# A nanobody against an Aha1-like domain

A tryptophan on one of the target's strands sat in our binding site, with loops and a helix nearby. That target was an Activator of Hsp90 ATPase homologue 1/2-like C-terminal domain-containing protein from Phyllobacteriaceae.

Target: MTVAHEKIEIERIFEAPVALVWRAWSDPALRERWQNPSSSWTMVFENYDQRSGGTEVCHCGPGDEMTVHFTSHYPEVVPEKRIVFTTVTADNENVASVAATSVEFEETGGKTQMRFVESIAFIDGRENLADRTMGPKASIDKLAEVIEAETAKEPRHAG

Starting nanobody: EVQLVESGGGLVQPGGSLRLSCTASGMIDYIIDMGWYRQAPGNQRELAATIIFGGLKHYADSVKGRFTISRDKNTVYLQMNSLKPEDTAVYYCHLLALLTPTREEEYWGQGTQVTVSS

Every structure and outcome here was computed, and none was measured. Numbering ran sequentially along each chain, with no antibody scheme. Each variant was built on the best design so far and compared with it, and all swaps were in the binder.

## CDR3 and CDR1

We began with p.Leu96His/p.Pro101Trp/p.Thr102Tyr in CDR3. Leu96 had grazed target Ser38, Ser40 and Trp41, while Pro101 and Thr102 lay against target Asp141 and Glu145, respectively. Following these swaps, the complex showed impaired predicted binding. His96 hydrogen-bonded to target Ser38 and Tyr102 met Asp141, but Trp101 found no steady partner, so its bulk may have been wasted.

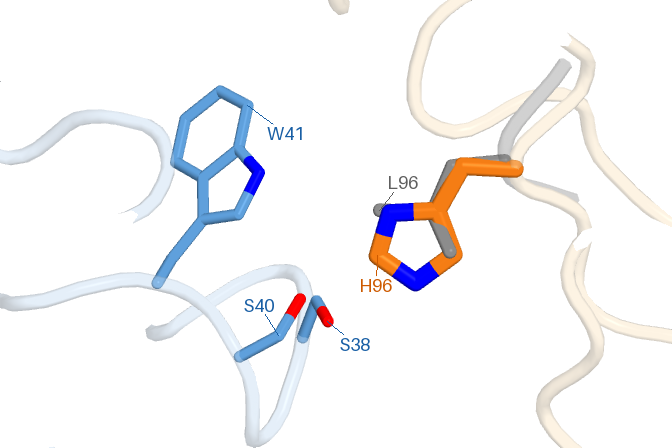
The p.Leu96His swap beside target Ser38, Ser40 and Trp41, with the old side chain gray, the new one orange and the target blue. Only one of the repeated predictions is pictured each time, with dashes for its possible hydrogen bonds; a bond that most other predictions lack is treated as absent in the text.

In CDR1, p.Ile32Ser replaced a side chain resting on target Pro37, Ser38 and Trp41. The modelled interaction lost strength. Serine only brushed the first two, and binder Asp33 lost its hydrogen bond to Trp41. This patch probably needed more nonpolar bulk.

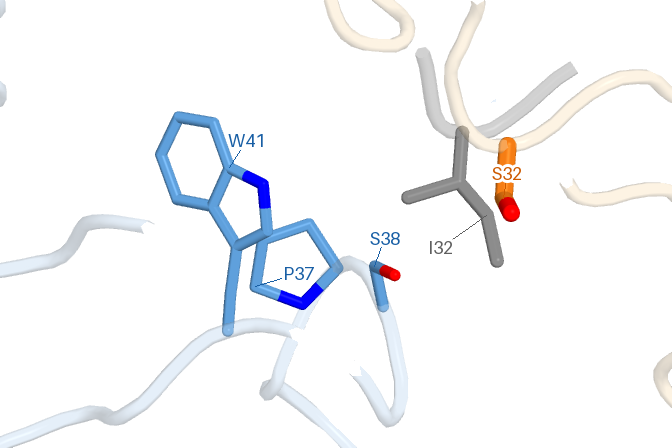
The p.Ile32Ser swap with target Pro37, Ser38 and Trp41.

Next came p.Tyr30Arg/p.Pro101Ala. Tyr30 had covered target Met134, Gly135 and Ala138, and Pro101 had touched Asp141. Predicted binding was judged better, and both swaps were carried forward. Arg30 formed a salt bridge with target Asp141, while Ala101 lay against Asp141, Lys142 and Glu145. Either could have helped.

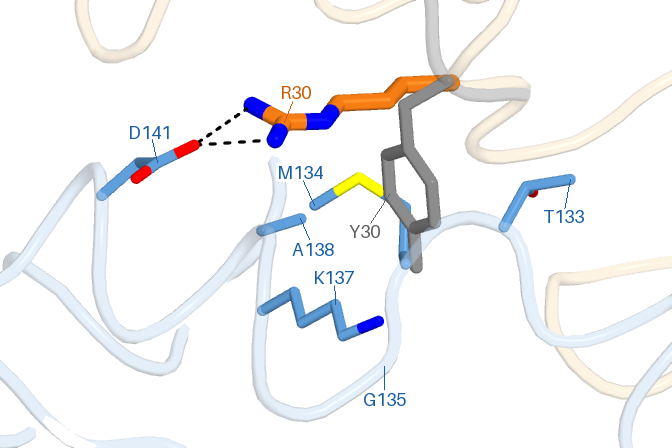
The p.Tyr30Arg swap with target Met134, Ala138 and Asp141.

## CDR2 and the target's strands

In p.His58Phe/p.Leu96Ala, CDR2's His58 had hydrogen-bonded to target Glu65 and leaned on Thr67, while Leu96 had made only glancing contacts. The complex showed severely impaired predicted binding. Phe58 touched both target residues but could not hydrogen-bond, Ala96 held nothing steadily, and binder Arg30 and Arg71 lost their salt bridges. Those polar losses plausibly contributed.

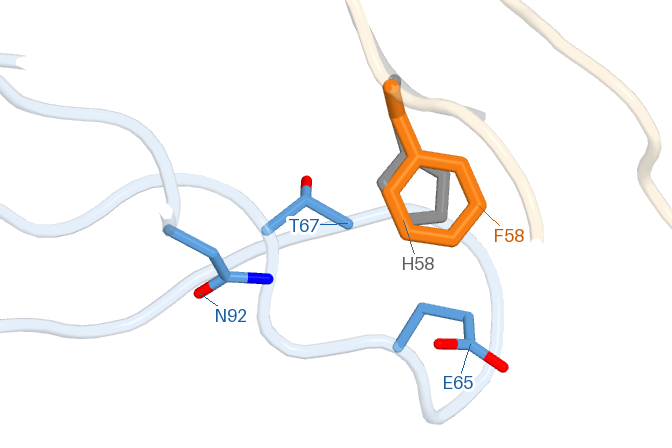
The p.His58Phe swap with target Glu65, Thr67 and Asn92.

Then came p.Gly54Thr/p.Leu56Gly/p.His58Phe. Gly54 had bonded backbone to backbone with target Asn128 and Asp131, Leu56 had rested on Val68, and His58 had held Glu65. The computed interaction lost strength. The binder shifted, with Thr54 and the Gly56 backbone bonding to target Asp91 and Phe58 reaching Pro62. These gains apparently failed to repay the losses, including Arg30's salt bridge.

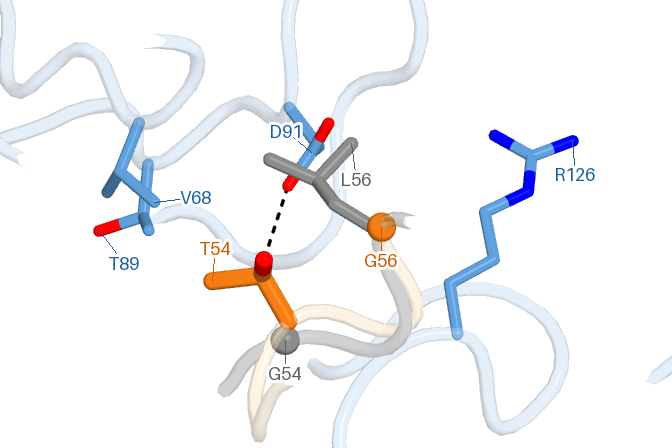
The p.Gly54Thr and p.Leu56Gly swaps near target Val68 and Asp91, with the old binder superposed on the new pose.

With p.Asp33Ala/p.Leu56Gly/p.His58Phe, the swapped residues were those contacting target Trp41, Val68 and Glu65, respectively. Predicted binding was judged far worse. The model could not place the binder reliably, perhaps because two hydrogen-bonding side chains and a hydrophobic contact went at once.

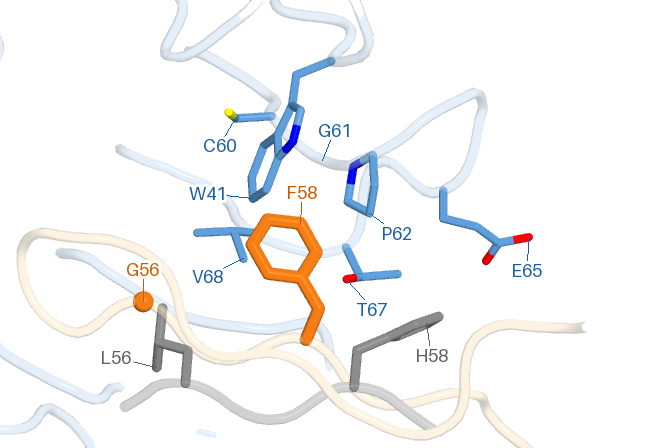
The p.His58Phe and p.Leu56Gly swaps with target Glu65, Thr67 and Val68.

## The loops around Trp41 and Met134

Back in CDR3, we had p.Leu98Trp/p.Glu104His. Leu98 had touched target Met134 and Lys142, and Glu104 had hydrogen-bonded to Ser38 and Ser39. Predicted binding was greatly impaired, and no trustworthy arrangement emerged. Tryptophan may have crowded the site, or histidine may have been a poor substitute for a carboxylate accepting hydrogen bonds.

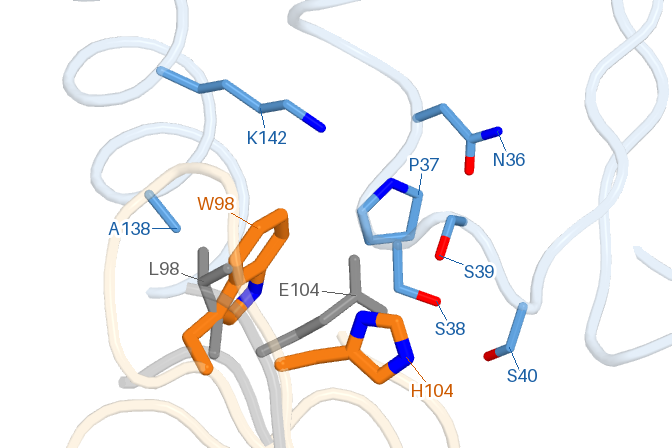
The p.Glu104His and p.Leu98Trp swaps with target Ser38, Ser39 and Lys142.

The p.Arg30Ser/p.Ile32Val/p.Asp33Lys variant altered CDR1. Arg30 had paired with target Asp141, Ile32 had touched Pro37, Trp41 and Met134, and Asp33 had bonded to Trp41. The modelled interaction lost much of its strength. With no dependable pose, we could not separate the two shortened side chains from the charge reversal.

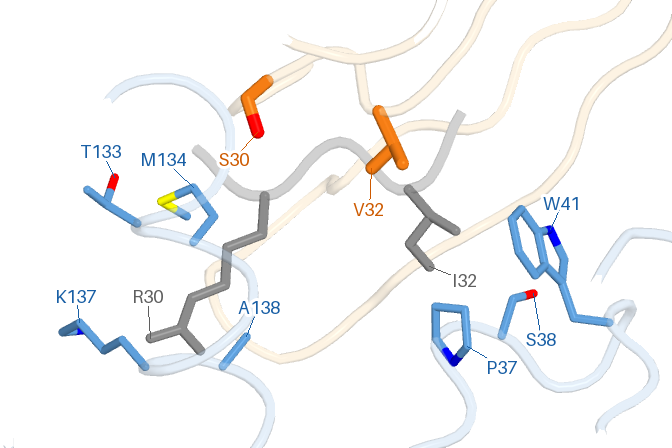
The p.Ile32Val and p.Arg30Ser swaps with target Pro37, Trp41, Met134 and Ala138.

On its own, p.Leu56Gly removed the side chain lying on target Val68. Predicted binding was judged far worse, and the binder's placement became uncertain. Leucine probably supplied hydrophobic contact and restrained the loop. Glycine had cost less alongside Thr54 and Phe58, possibly because that variant found another pose.

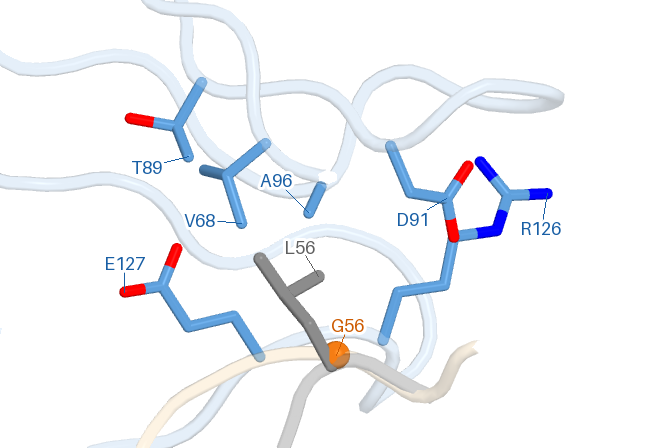
The p.Leu56Gly swap near target Val68 and Glu127, with the variant superposed on the earlier pose.

Another single swap, p.Arg30Thr, replaced the residue touching target Ala138 and pairing with Asp141. The complex showed impaired predicted binding. Threonine merely skimmed target Thr133 and Met134, and binder Ala101 lost Lys142 and Glu145. A short side chain seemed to lack the reach this position needed.

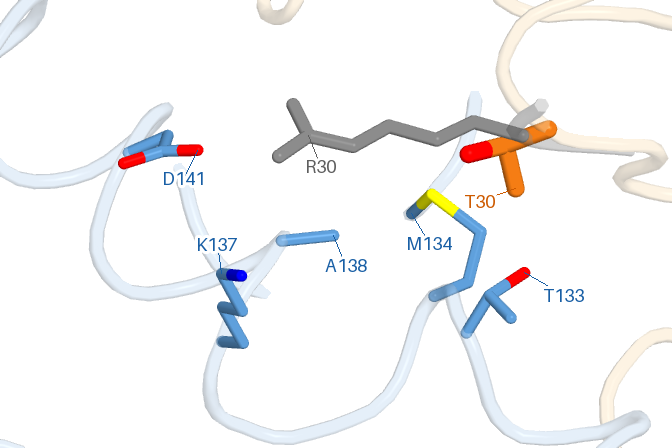
The p.Arg30Thr swap with target Thr133, Met134 and Asp141.

In p.Ile31Lys/p.Ile52Asn/p.Gly54Leu, Ile31's backbone had bonded to target Thr133, Ile52 had covered Trp41 and Val68, and Gly54 had bonded to Asn128 and Asp131. The computed interaction weakened sharply, leaving no credible pose. Polar asparagine against two hydrophobic partners was one suspect, though no swap was tested alone.

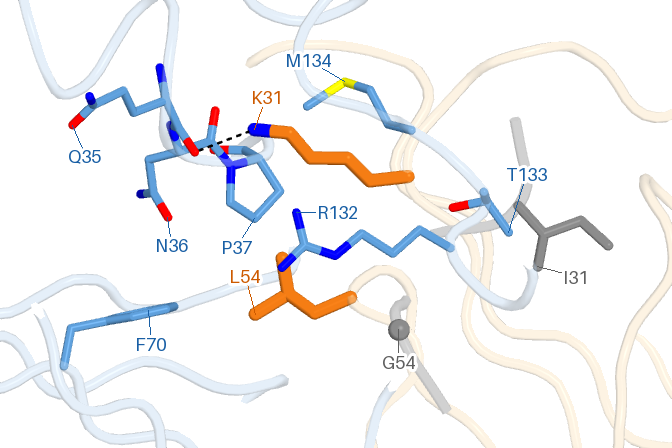
The p.Gly54Leu and p.Ile31Lys swaps with target Phe70, Arg132 and Thr133.

## The CDR2 turn and its neighbours

Next was p.Arg30Tyr/p.Gly54Thr/p.His58Arg. Arg30 had paired with target Asp141, Gly54 had bonded to Asn128 and Asp131, and His58 to Glu65. Predicted binding was judged better, and all three swaps were carried forward. Tyr30 rested on target Ala138, Thr54 met Phe70, and Arg58 bonded to Thr67 and touched Asp91. The binder's Gly55 now held the Asn128 backbone. The CDR2 gains may have outweighed the lost salt bridge.

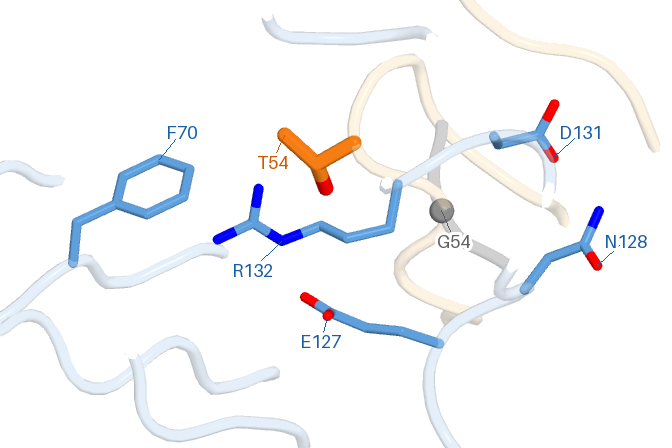
The p.Gly54Thr swap with target Phe70, Asn128 and Asp131.

Then p.Arg58Ala trimmed the side chain contacting target Thr67 and Asp91. Predicted binding was severely impaired. Alanine made no lasting contact, and binder Thr54, Gly55 and Leu56 each lost one. I inferred that the long, positive arginine had steadied CDR2 against this acidic patch.

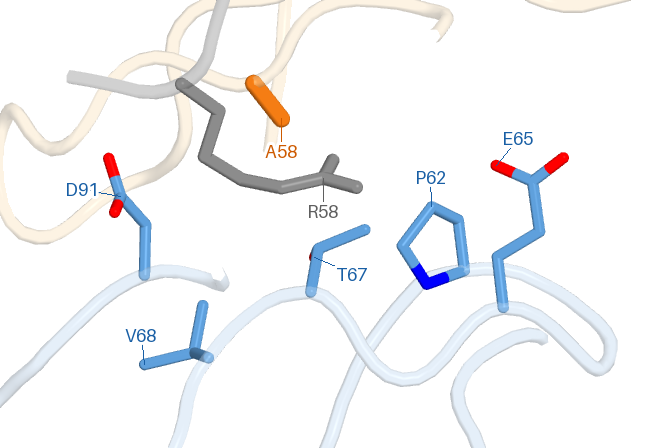
The p.Arg58Ala swap with target Glu65, Thr67 and Asp91.

In p.Ile32Thr/p.Gly55Arg, Ile32 had lain on target Pro37 and Ser38, and Gly55 had bonded to the Asn128 backbone. The modelled interaction lost a great deal of strength, and no reliable pose remained. Threonine may have repeated serine's problem, or arginine may not have fitted the turn.

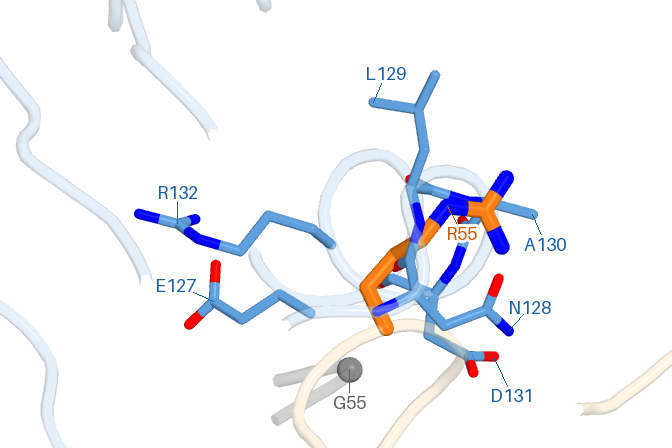
The p.Gly55Arg swap near target Glu127, Asn128 and Asp131, with the variant superposed on the earlier pose.

The p.Gly55Phe variant changed only that partner of target Asn128. Predicted binding was judged far worse. The binder moved, and Phe55 lay against target Ala96, Arg126 and Glu127 without the backbone bond. Glycine's small size or conformational freedom probably allowed that close approach.

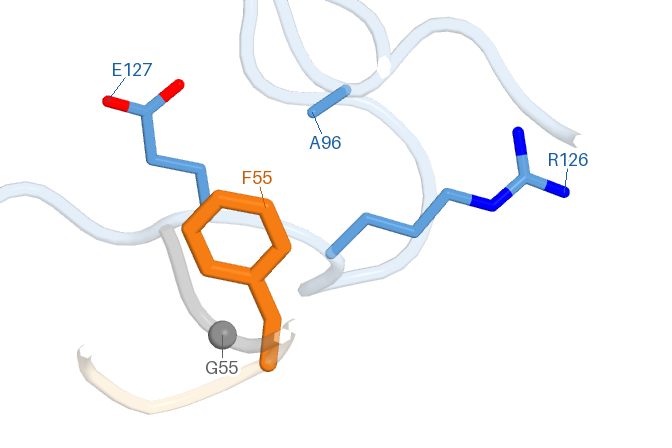
The p.Gly55Phe swap with target Ala96, Arg126 and Glu127, with the old binder superposed on the new pose.

In p.Tyr30Leu/p.Leu56Phe, Tyr30 had touched target Ala138, and Leu56 had touched Val68, Ala90, Asp91 and Glu127. The complex showed essentially unchanged predicted binding, and neither swap was kept. Leu30 added target Met134, and Phe56 spread onto Thr89, Ala96 and Arg126. However, binder Ile52 lost Val68 and Thr54 lost Phe70, so gains and losses may have cancelled.

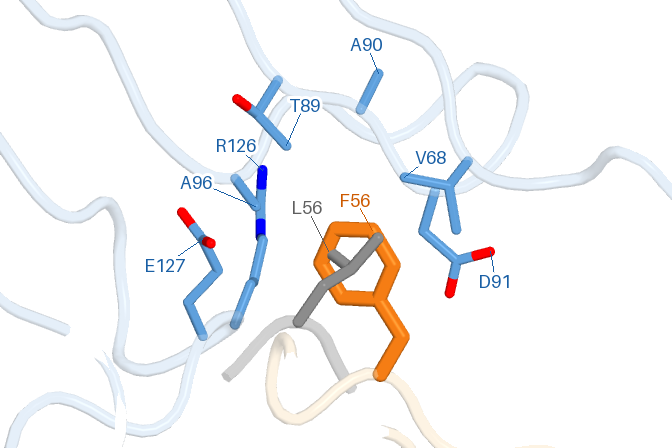
The p.Leu56Phe swap with target Val68, Thr89, Asp91 and Glu127.

Then p.Tyr30Arg alone replaced the ring resting on target Ala138. The computed interaction gained strength, and the swap was kept. This time arginine lay on target Met134 and bonded to the Thr133 backbone, rather than pairing with Asp141. The backbones of binder Ile31 and Phe53 also bonded to Thr133, suggesting that both loops sat more snugly.

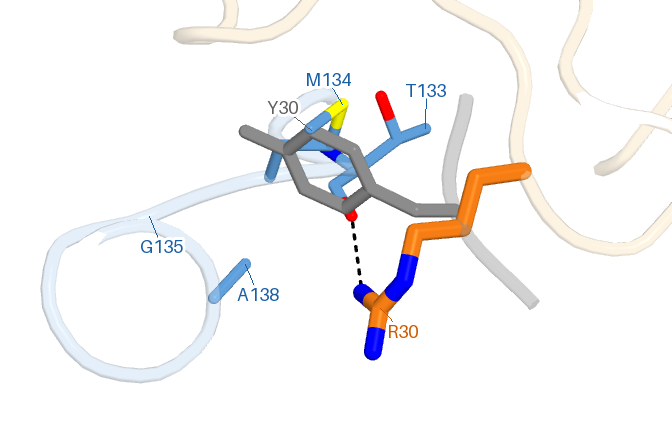
The p.Tyr30Arg swap with target Thr133, Met134 and Ala138.

## What this target wanted

That variant, p.Tyr30Arg/p.Gly54Thr/p.His58Arg/p.Pro101Ala relative to the start, was the overall best. It had a confidently modelled interface and far better predicted binding than the starting nanobody.

Final nanobody: EVQLVESGGGLVQPGGSLRLSCTASGMIDRIIDMGWYRQAPGNQRELAATIIFTGLKRYADSVKGRFTISRDKNTVYLQMNSLKPEDTAVYYCHLLALLTATREEEYWGQGTQVTVSS

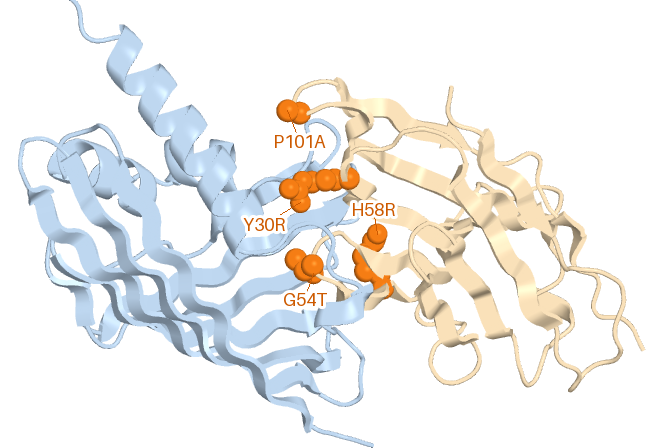
The whole final complex, with the target pale blue, the binder pale orange and side chains differing from the start as orange spheres.

The predictions favored long, hydrogen-bonding side chains at two binder positions: Arg30 beside target Thr133 and Met134, and Arg58 among target Glu65, Thr67 and Asp91. They also favored keeping a hydrophobic core, with binder Ile32 on target Pro37, Ile52 and Phe53 on Trp41, and Leu56 on Val68. Binder Gly55 preserved a close backbone approach to target Asn128, and Glu104 held the target's serine loop. Thr54 and Ala101 arrived with other swaps, so their own worth remained unknown.

The predictions argued against short side chains at binder positions 30, 32, 56 and 58, and against bulk at 55. Phenylalanine at 58 appeared only in variants that fared worse, though never alone. Extra contacts did not reliably help when the binder gave up existing ones to make them.